Q: What chemical problem does this site pose?

A: The target, a response regulator transcription factor from Gammaproteobacteria, offers a hydrophobic patch of helix and strand bordered by charged residues. A binder must cover the greasy part while accommodating its polar rim. Every structure and binding outcome here is computed, not measured.

Q: Take these sequences.

Target: MATIHLLDDDTAVTNACAFLLESLGYDVKCWTQGADFLAQASLYQAGVVLLDMRMPVLDGQGVHDALRQCGSTLAVVFLTGHGDVPMAVEQMKRGAVDFLQKPVEAAHEKRESVSR

Starting minibinder: SEEEEFIITLKELEEIIEKFIEEYEEELLEEAEEEDDEEEERIRETFQRFYRILKIFLRKEYGTPDEIITVNLPEIARLILMSLKIVLFLRRQ

Predicted structure:
């Protein structure tokens, strides 16, 4: 069974997603810092990396570059925000297998601000 | 911005989330190619399983259905939708 690595600095995201994925039968490992992932994860076994595009210190592009440099066999899927689609397309050219666009939080907040 | 909290029962939160999930499922079924029964069944099964597990998660997180809770609805919706997109992606593989 392939391992799902979830890299996101938002612990609410990693905790909720990990619980739901594990409940569905996936083997999930969570990481809030890219450097910890690169130092500790099994980079040469079958797996998928769900990789947040934007993280502090070492962002998603930096993690992907490091995985390419060491010849990792992990499949990389970026988690992108709005405005990040061109960067996600560039990462597809560099070997990412896909990207998933994050839900729009800003639009939801805008609709609620009308109640002021 | 994180001050958009609502005071509701867990049962009310589950009902709001169920409607949100059903609307998203309908969008995906409308986007699916007509007469692709396999794709439609896969979508319906995925949503059914996801909602069952989500209710378990919410009850573990917040307690019984009658429990009065304080939630940030936009943030909860974002987490649920992100998780659902990940599950849909993984099930397609």
């Amino acid at each position: 069974m392939a391992t799902i690595h979830l890299l996101d600095d938002d612990t609410a995201v990693t905790n909720a997603c990990a619980f739901l994925l594990e409940s569905l039968g996936y083997d999930v490992k969570c990481w809030t810092q890219g450097a910890d992932f690169l130092a500790q994860a099994s980079l040469y076994q079958a797996g998928v990396v769900l990789l947040d595009m934007r993280m502090p210190v070492l962002d998603g592009q930096g993690v992907h570059d490091a995985l390419r440099q060491c010849g990792s066999t992990l499949a990389v899927v970026f988690l992108t925000g709005h405005g990040d689609v061109p960067m996600a397309v560039e990462q597809m050219k560099r070997g990412a297998v896909d990207f998933l666009q994050k839900p729009v939080e800003a639009a939801h907040e805008k609709r609620e601000s009308v109640s002021r | 911005s994180e001050e958009e909290e609502f005071i509701i029962t867990l049962k009310e939160l589950e009902e709001i989330i169920e409607k949100f999930i059903e609307e998203y499922e309908e969008e995906l079924l409308e986007e699916a190619e007509e007469e692709d029964d396999e794709e439609e069944e896969r979508i319906r099964e995925t949503f059914q399983r996801f909602y069952r597990i989500l209710k378990i998660f919410l009850r573990k997180e917040y307690g019984t259905p009658d429990e009065i809770i304080t939630v940030n609805l936009p943030e909860i919706a974002r987490l649920i939708l992100m998780s659902l997109k990940i599950v849909l992606f993984l099930r397609r593989q």

How does the first trial, M82F with I86L in binder helix 3, fare?

A: Predicted affinity falls. Phe82 keeps methionine's contacts and adds target Val13 and Cys17, while Leu86 trades target Leu21 for Cys17. Touching more residues need not mean fitting better.

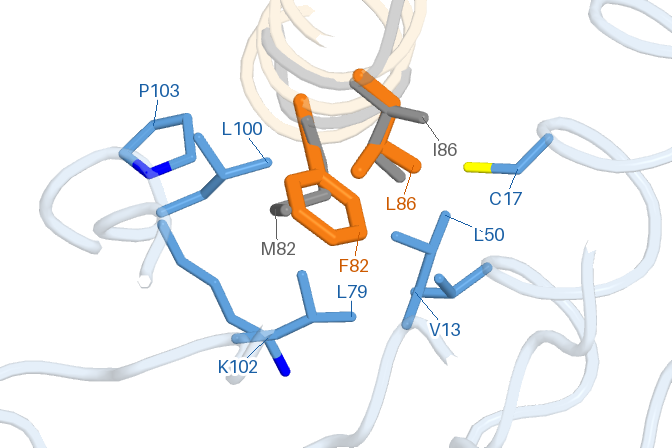
M82F and I86L near target Cys17, Leu50 and Pro103, with old side chains gray, new ones orange and target residues blue. In every panel, a dashed line is a polar contact in that particular model; the description keeps to bonds found in a majority of the models.

Q: What about I53R in helix 2 with L81Y in helix 3?

A: Predicted affinity drops. Arg53 hydrogen-bonds to the backbone of target Ser23 but gives up Leu20, and the binder shifts. Tyr81 still rests on target Pro103. A charge may suit this leucine-rich patch poorly.

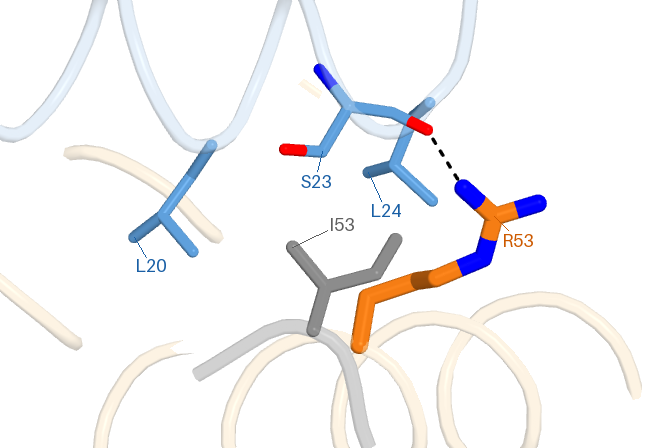
I53R beside target Leu20, Ser23 and Leu24.

Q: L79I and R91S, both in helix 3?

A: Predicted affinity rises, making this the parent, the design that subsequent mutations build on. Ile79 keeps target Ala12 and Val13, and Ser91, like arginine, only grazes Tyr26. Binder Ser83 and Lys85 gain packing, perhaps through subtle reseating of the helix.

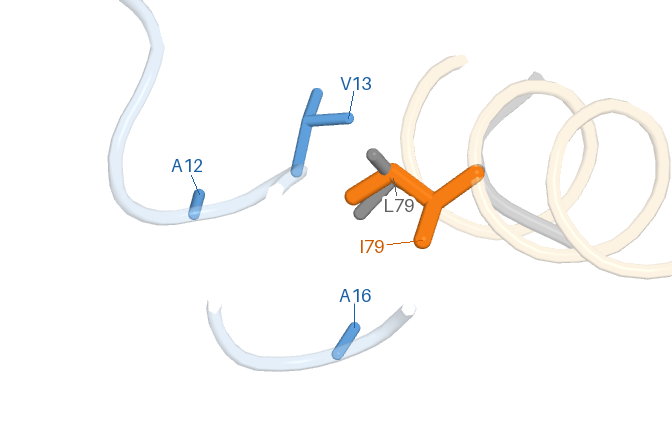
L79I beside target Ala12, Val13 and Ala16.

Q: L81S, S83V and F89W, along the same helix?

A: Predicted affinity holds about level, so the parent stays. Trp89 covers more of the target's strands and hydrogen-bonds to Asp98, while Val83 adds Leu20 and Leu21. But the binder shifts and helix 2 sheds contacts, possibly cancelling those gains.

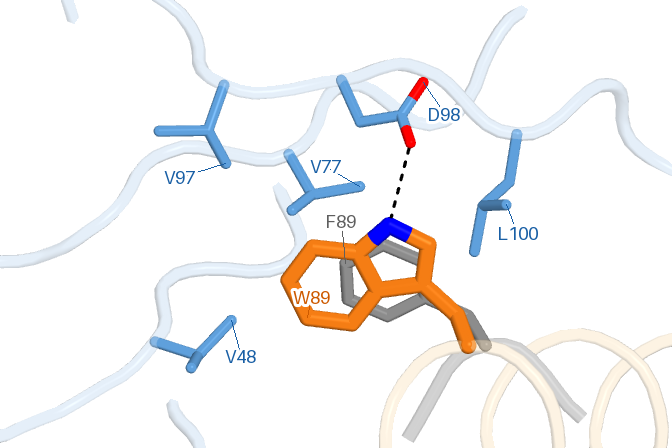
F89W among target Val48, Val77, Val97, Asp98 and Leu100.

Q: M82Q, K85Q and F89Y?

A: These raise predicted affinity and are carried forward. Tyr89 keeps the ring's packing and adds a hydrogen bond to target Asp98. Gln82 still lies against target Lys102 and Pro103, while Gln85 loses lysine's bond to the Gln101 backbone. Removing a positive charge near Lys102 could help, but no mutation is isolated.

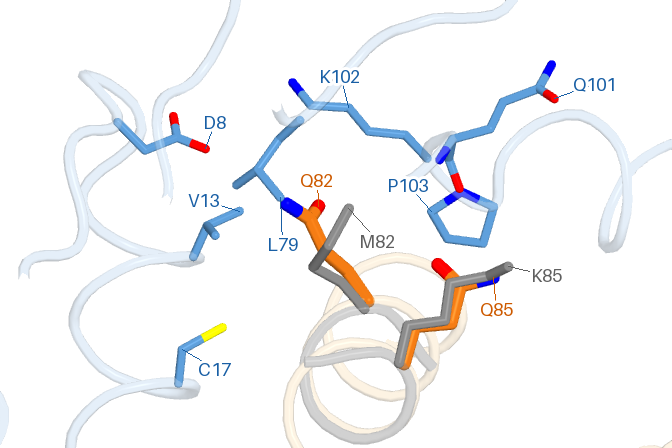
M82Q and K85Q near target Gln101, Lys102 and Pro103.

Q: R49I in helix 2 with Q85V?

A: Predicted affinity falls sharply, and no reliable complex emerges. In the parent, Arg49 lies on target Leu24 and Gln85 skims the stretch from Leu100 to Pro103. Both replacements are short, branched and nonpolar, and either could be responsible.

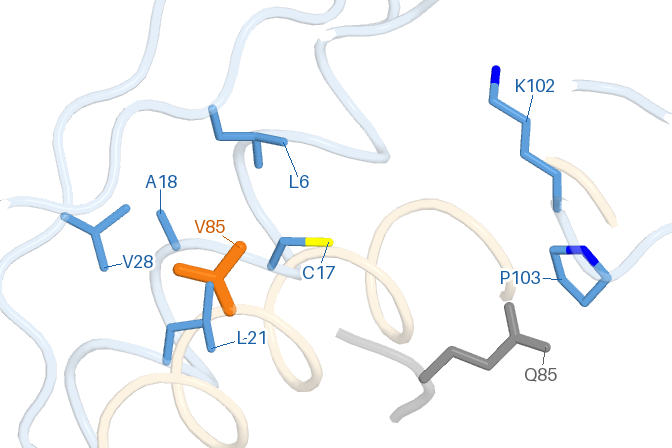
Q85V laid onto the parent's pose, with target Cys17, Leu21, Lys102 and Pro103.

Q: F57Y and K60Y in helix 2, plus E75K in helix 3?

A: Predicted affinity barely moves, and the parent stands. Tyr57 adds target Leu20, and Tyr60 keeps Phe19. Lys75 forms a salt bridge to target Asp10 as binder Arg78 loses its own, apparently an even exchange.

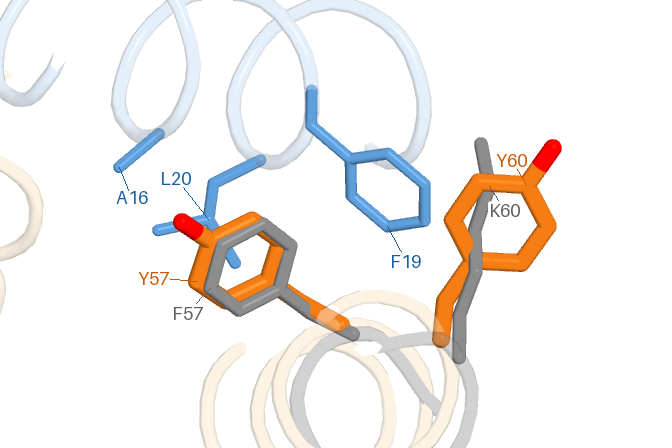
F57Y and K60Y beside target Ala16, Phe19 and Leu20.

Q: F20H in helix 1, with F57Y, A77I and S83A?

A: Up goes predicted affinity, giving a new parent. Two previously unengaged positions reach the target: His20 hydrogen-bonds to Glu109, and Ile77 packs against Ala106 and Glu109. Tyr57 again adds target Leu20, while Ala83 only brushes Cys17 and Leu20. The wider footprint plausibly helps.

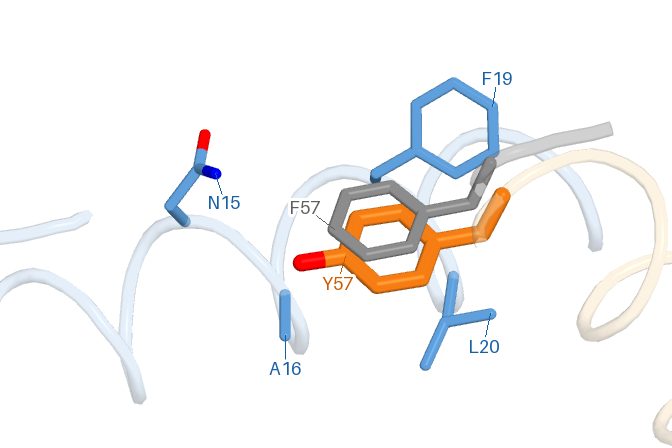
F57Y beside target Asn15, Ala16, Phe19 and Leu20.

Q: Y57V with I77R?

A: Predicted affinity plunges. Val57 no longer reaches target Ala16, and Arg77 abandons Ala106 and Glu109. Binder His20 loses its hydrogen bond, and Phe50 and Ile53 leave target Leu20. Two separate patches seem to loosen together.

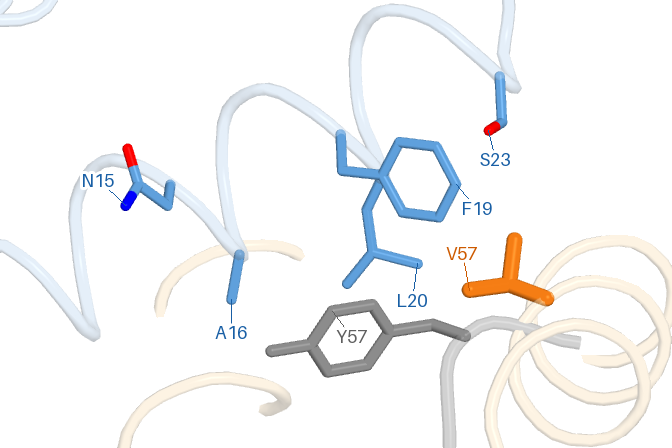
Y57V near target Ala16, Phe19 and Leu20.

Q: K19E in helix 1, with Y57F and Q82D?

A: Here predicted affinity declines. Phe57 loses target Leu20, Asp82 loses Pro103, and binder His20's bond disappears. Glu19 makes no lasting contact. Aspartate may be too short, or costly to bury, even beside target Lys102.

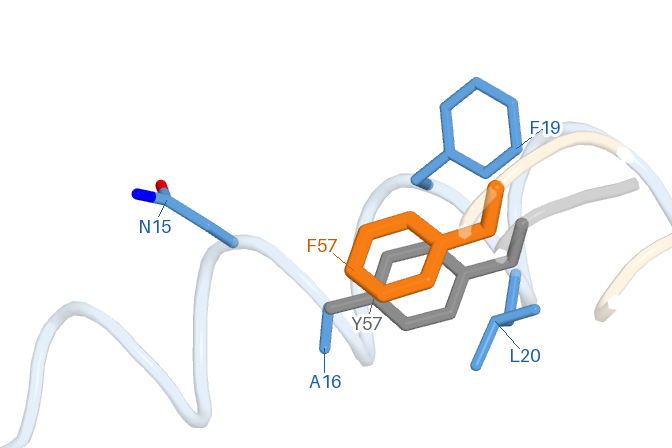
Y57F near target Ala16, Phe19 and Leu20.

Q: E3N in a loop, Y57F again, and P74K in helix 3?

A: Predicted affinity is essentially unchanged, so none is kept. Phe57 retains all of tyrosine's packing, Asn3 stays off the target, and Lys74 loses proline's contact with target Lys110. His20's bond goes too, suggesting that neither it nor Tyr57's hydroxyl is essential.

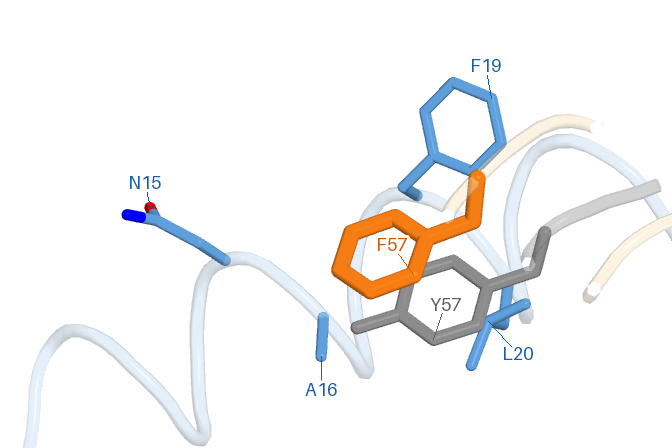
Y57F alongside target Asn15, Ala16, Phe19 and Leu20.

Q: Q82L with Y89F?

A: Predicted affinity stays much the same, as does the parent. Leu82 keeps target Pro103 but not Lys102. Phe89 preserves the packing without the bond to Asp98, so the ring probably matters more than the hydroxyl.

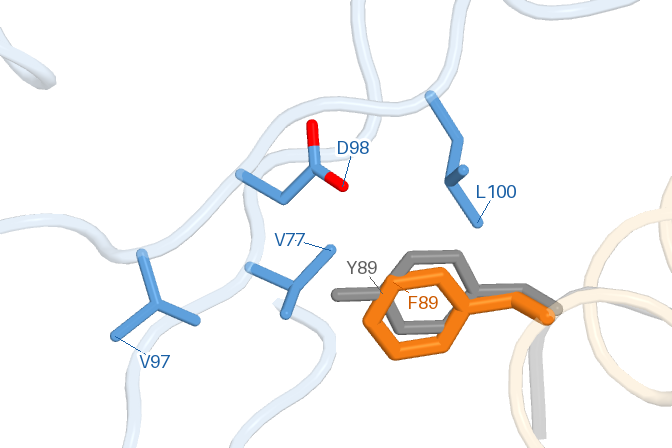
Y89F beside target Val77, Asp98 and Leu100.

Q: F6Y in strand 1 with S91L?

A: The pair lowers predicted affinity. Tyr6 adds target Lys110 to Val114, and Leu91 still only grazes Tyr26. Binder His20, Tyr57 and Gln82 each lose a contact, though the local changes don't explain why.

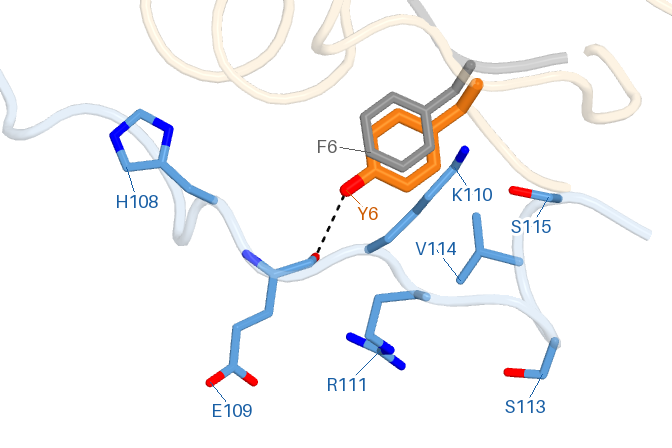
F6Y near target Lys110 and Val114.

Q: I56V and K60P in helix 2, with A83G and L90P in helix 3?

A: Predicted affinity collapses, leaving no dependable binding arrangement. In the parent, Ile56 and Lys60 cover target Phe19, and Leu90 meets Ile4 and Tyr26. Proline interrupts helical hydrogen bonding and glycine adds flexibility, so both helices may suffer.

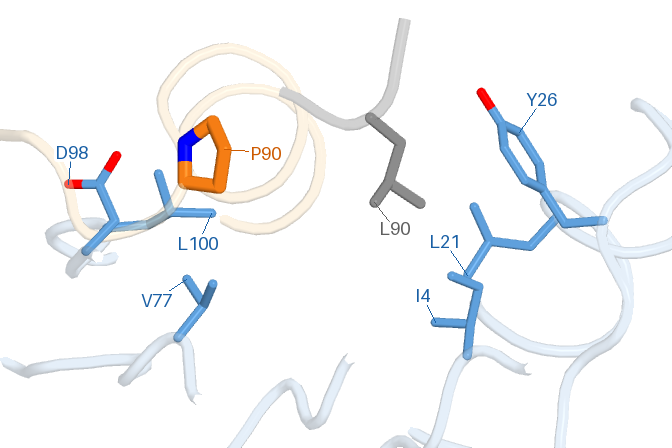
L90P laid onto the parent's pose, near target Ile4, Leu21 and Tyr26.

Q: F6L, E61M, I77V and Q85I?

A: There is a steep fall in predicted affinity, with no convincing placement. In the parent, Phe6 touches target Val114, Ile77 covers Ala106, and Gln85 bonds to the Gln101 backbone; Glu61, in helix 2, has no steady partner. Isoleucine cannot make that side-chain bond. This echoes Q85V, though neither was tried alone.

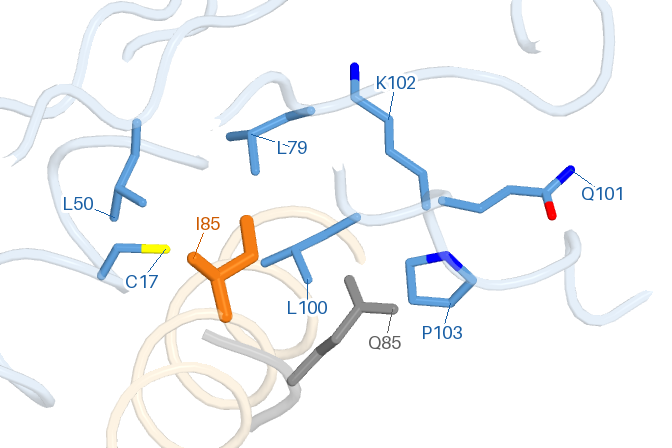
Q85I laid onto the parent's pose, near target Leu100, Gln101, Lys102 and Pro103.

Q: E3S, K60N, E61K and A83L?

A: Predicted affinity goes down. Ser3 and Lys61 remain unengaged, and Asn60 scarcely reaches target Phe19. Leu83 presses on target Ala16, Cys17 and Leu20, and the binder shifts, losing hydrogen bonds from His20 and Arg49. Leucine may be too bulky here.

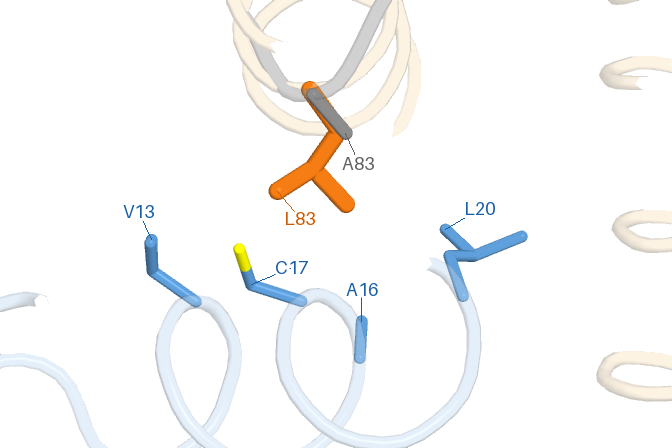
A83L beside target Ala16, Cys17 and Leu20.

Q: F50G in helix 2 with V87A in helix 3?

A: Predicted affinity rises, and both are kept. Gly50 nearly lets go of target Leu20, while Ala87 switches from Leu24 to Leu20. Binder Ile53, Leu54 and Tyr57 gain contacts with target Phe19, Leu20 and Asn15 respectively, although some others vanish. Less bulk may let the helices settle more comfortably.

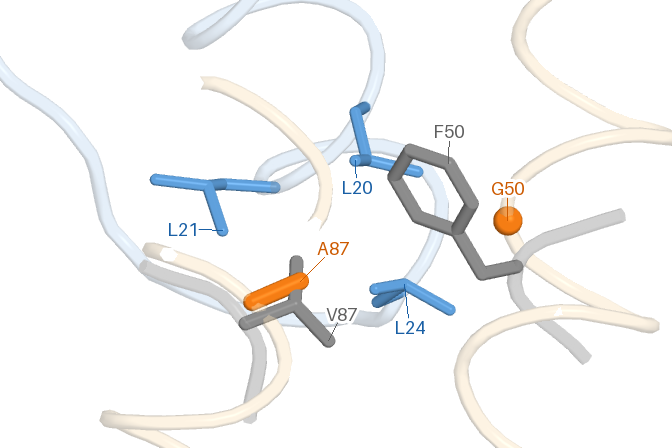
F50G and V87A near target Leu20, Leu21 and Leu24.

Q: Which design is best overall?

A: That one, with predicted affinity far above the start and a confidently modelled interface. It carries F20H, F50G, F57Y, A77I, L79I, M82Q, S83A, K85Q, F89Y, V87A and R91S.

Final sequence: SEEEEFIITLKELEEIIEKHIEEYEEELLEEAEEEDDEEEERIRETFQRGYRILKIYLRKEYGTPDEIITVNLPEIIRIILQALQIALYLSRQ

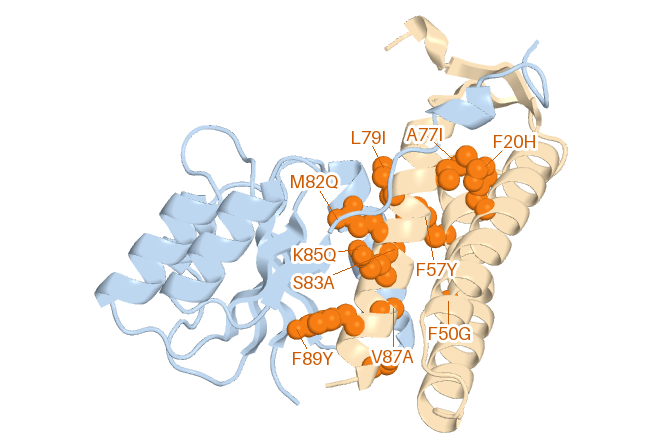
The final complex, with the target pale blue, the binder pale orange and side chains differing from the start as orange spheres.

Q: What does this target want from a binder?

A: The predictions favor hydrophobic coverage of the target's Ala12-to-Leu24 helix by binder Ile53, Leu54, Ile56, Ile79 and Ile86, with an aromatic at 57 and small residues at 50, 83 and 87. An aromatic at binder 89 covers target Val77 and Leu100, while Leu90 meets Ile4 and Tyr26.

At the rim, they favor an uncharged binder residue at 82 against target Pro103, a long polar one at 85 for the Gln101 backbone, Ile77 on Ala106, and Arg78 paired with Glu105.

They disfavor prolines within the contact helices, arginine at binder 53 or 77, valine at 57, leucine at 83, and valine or isoleucine at 85. All these mutations came in combinations, so individual preferences remain inferences.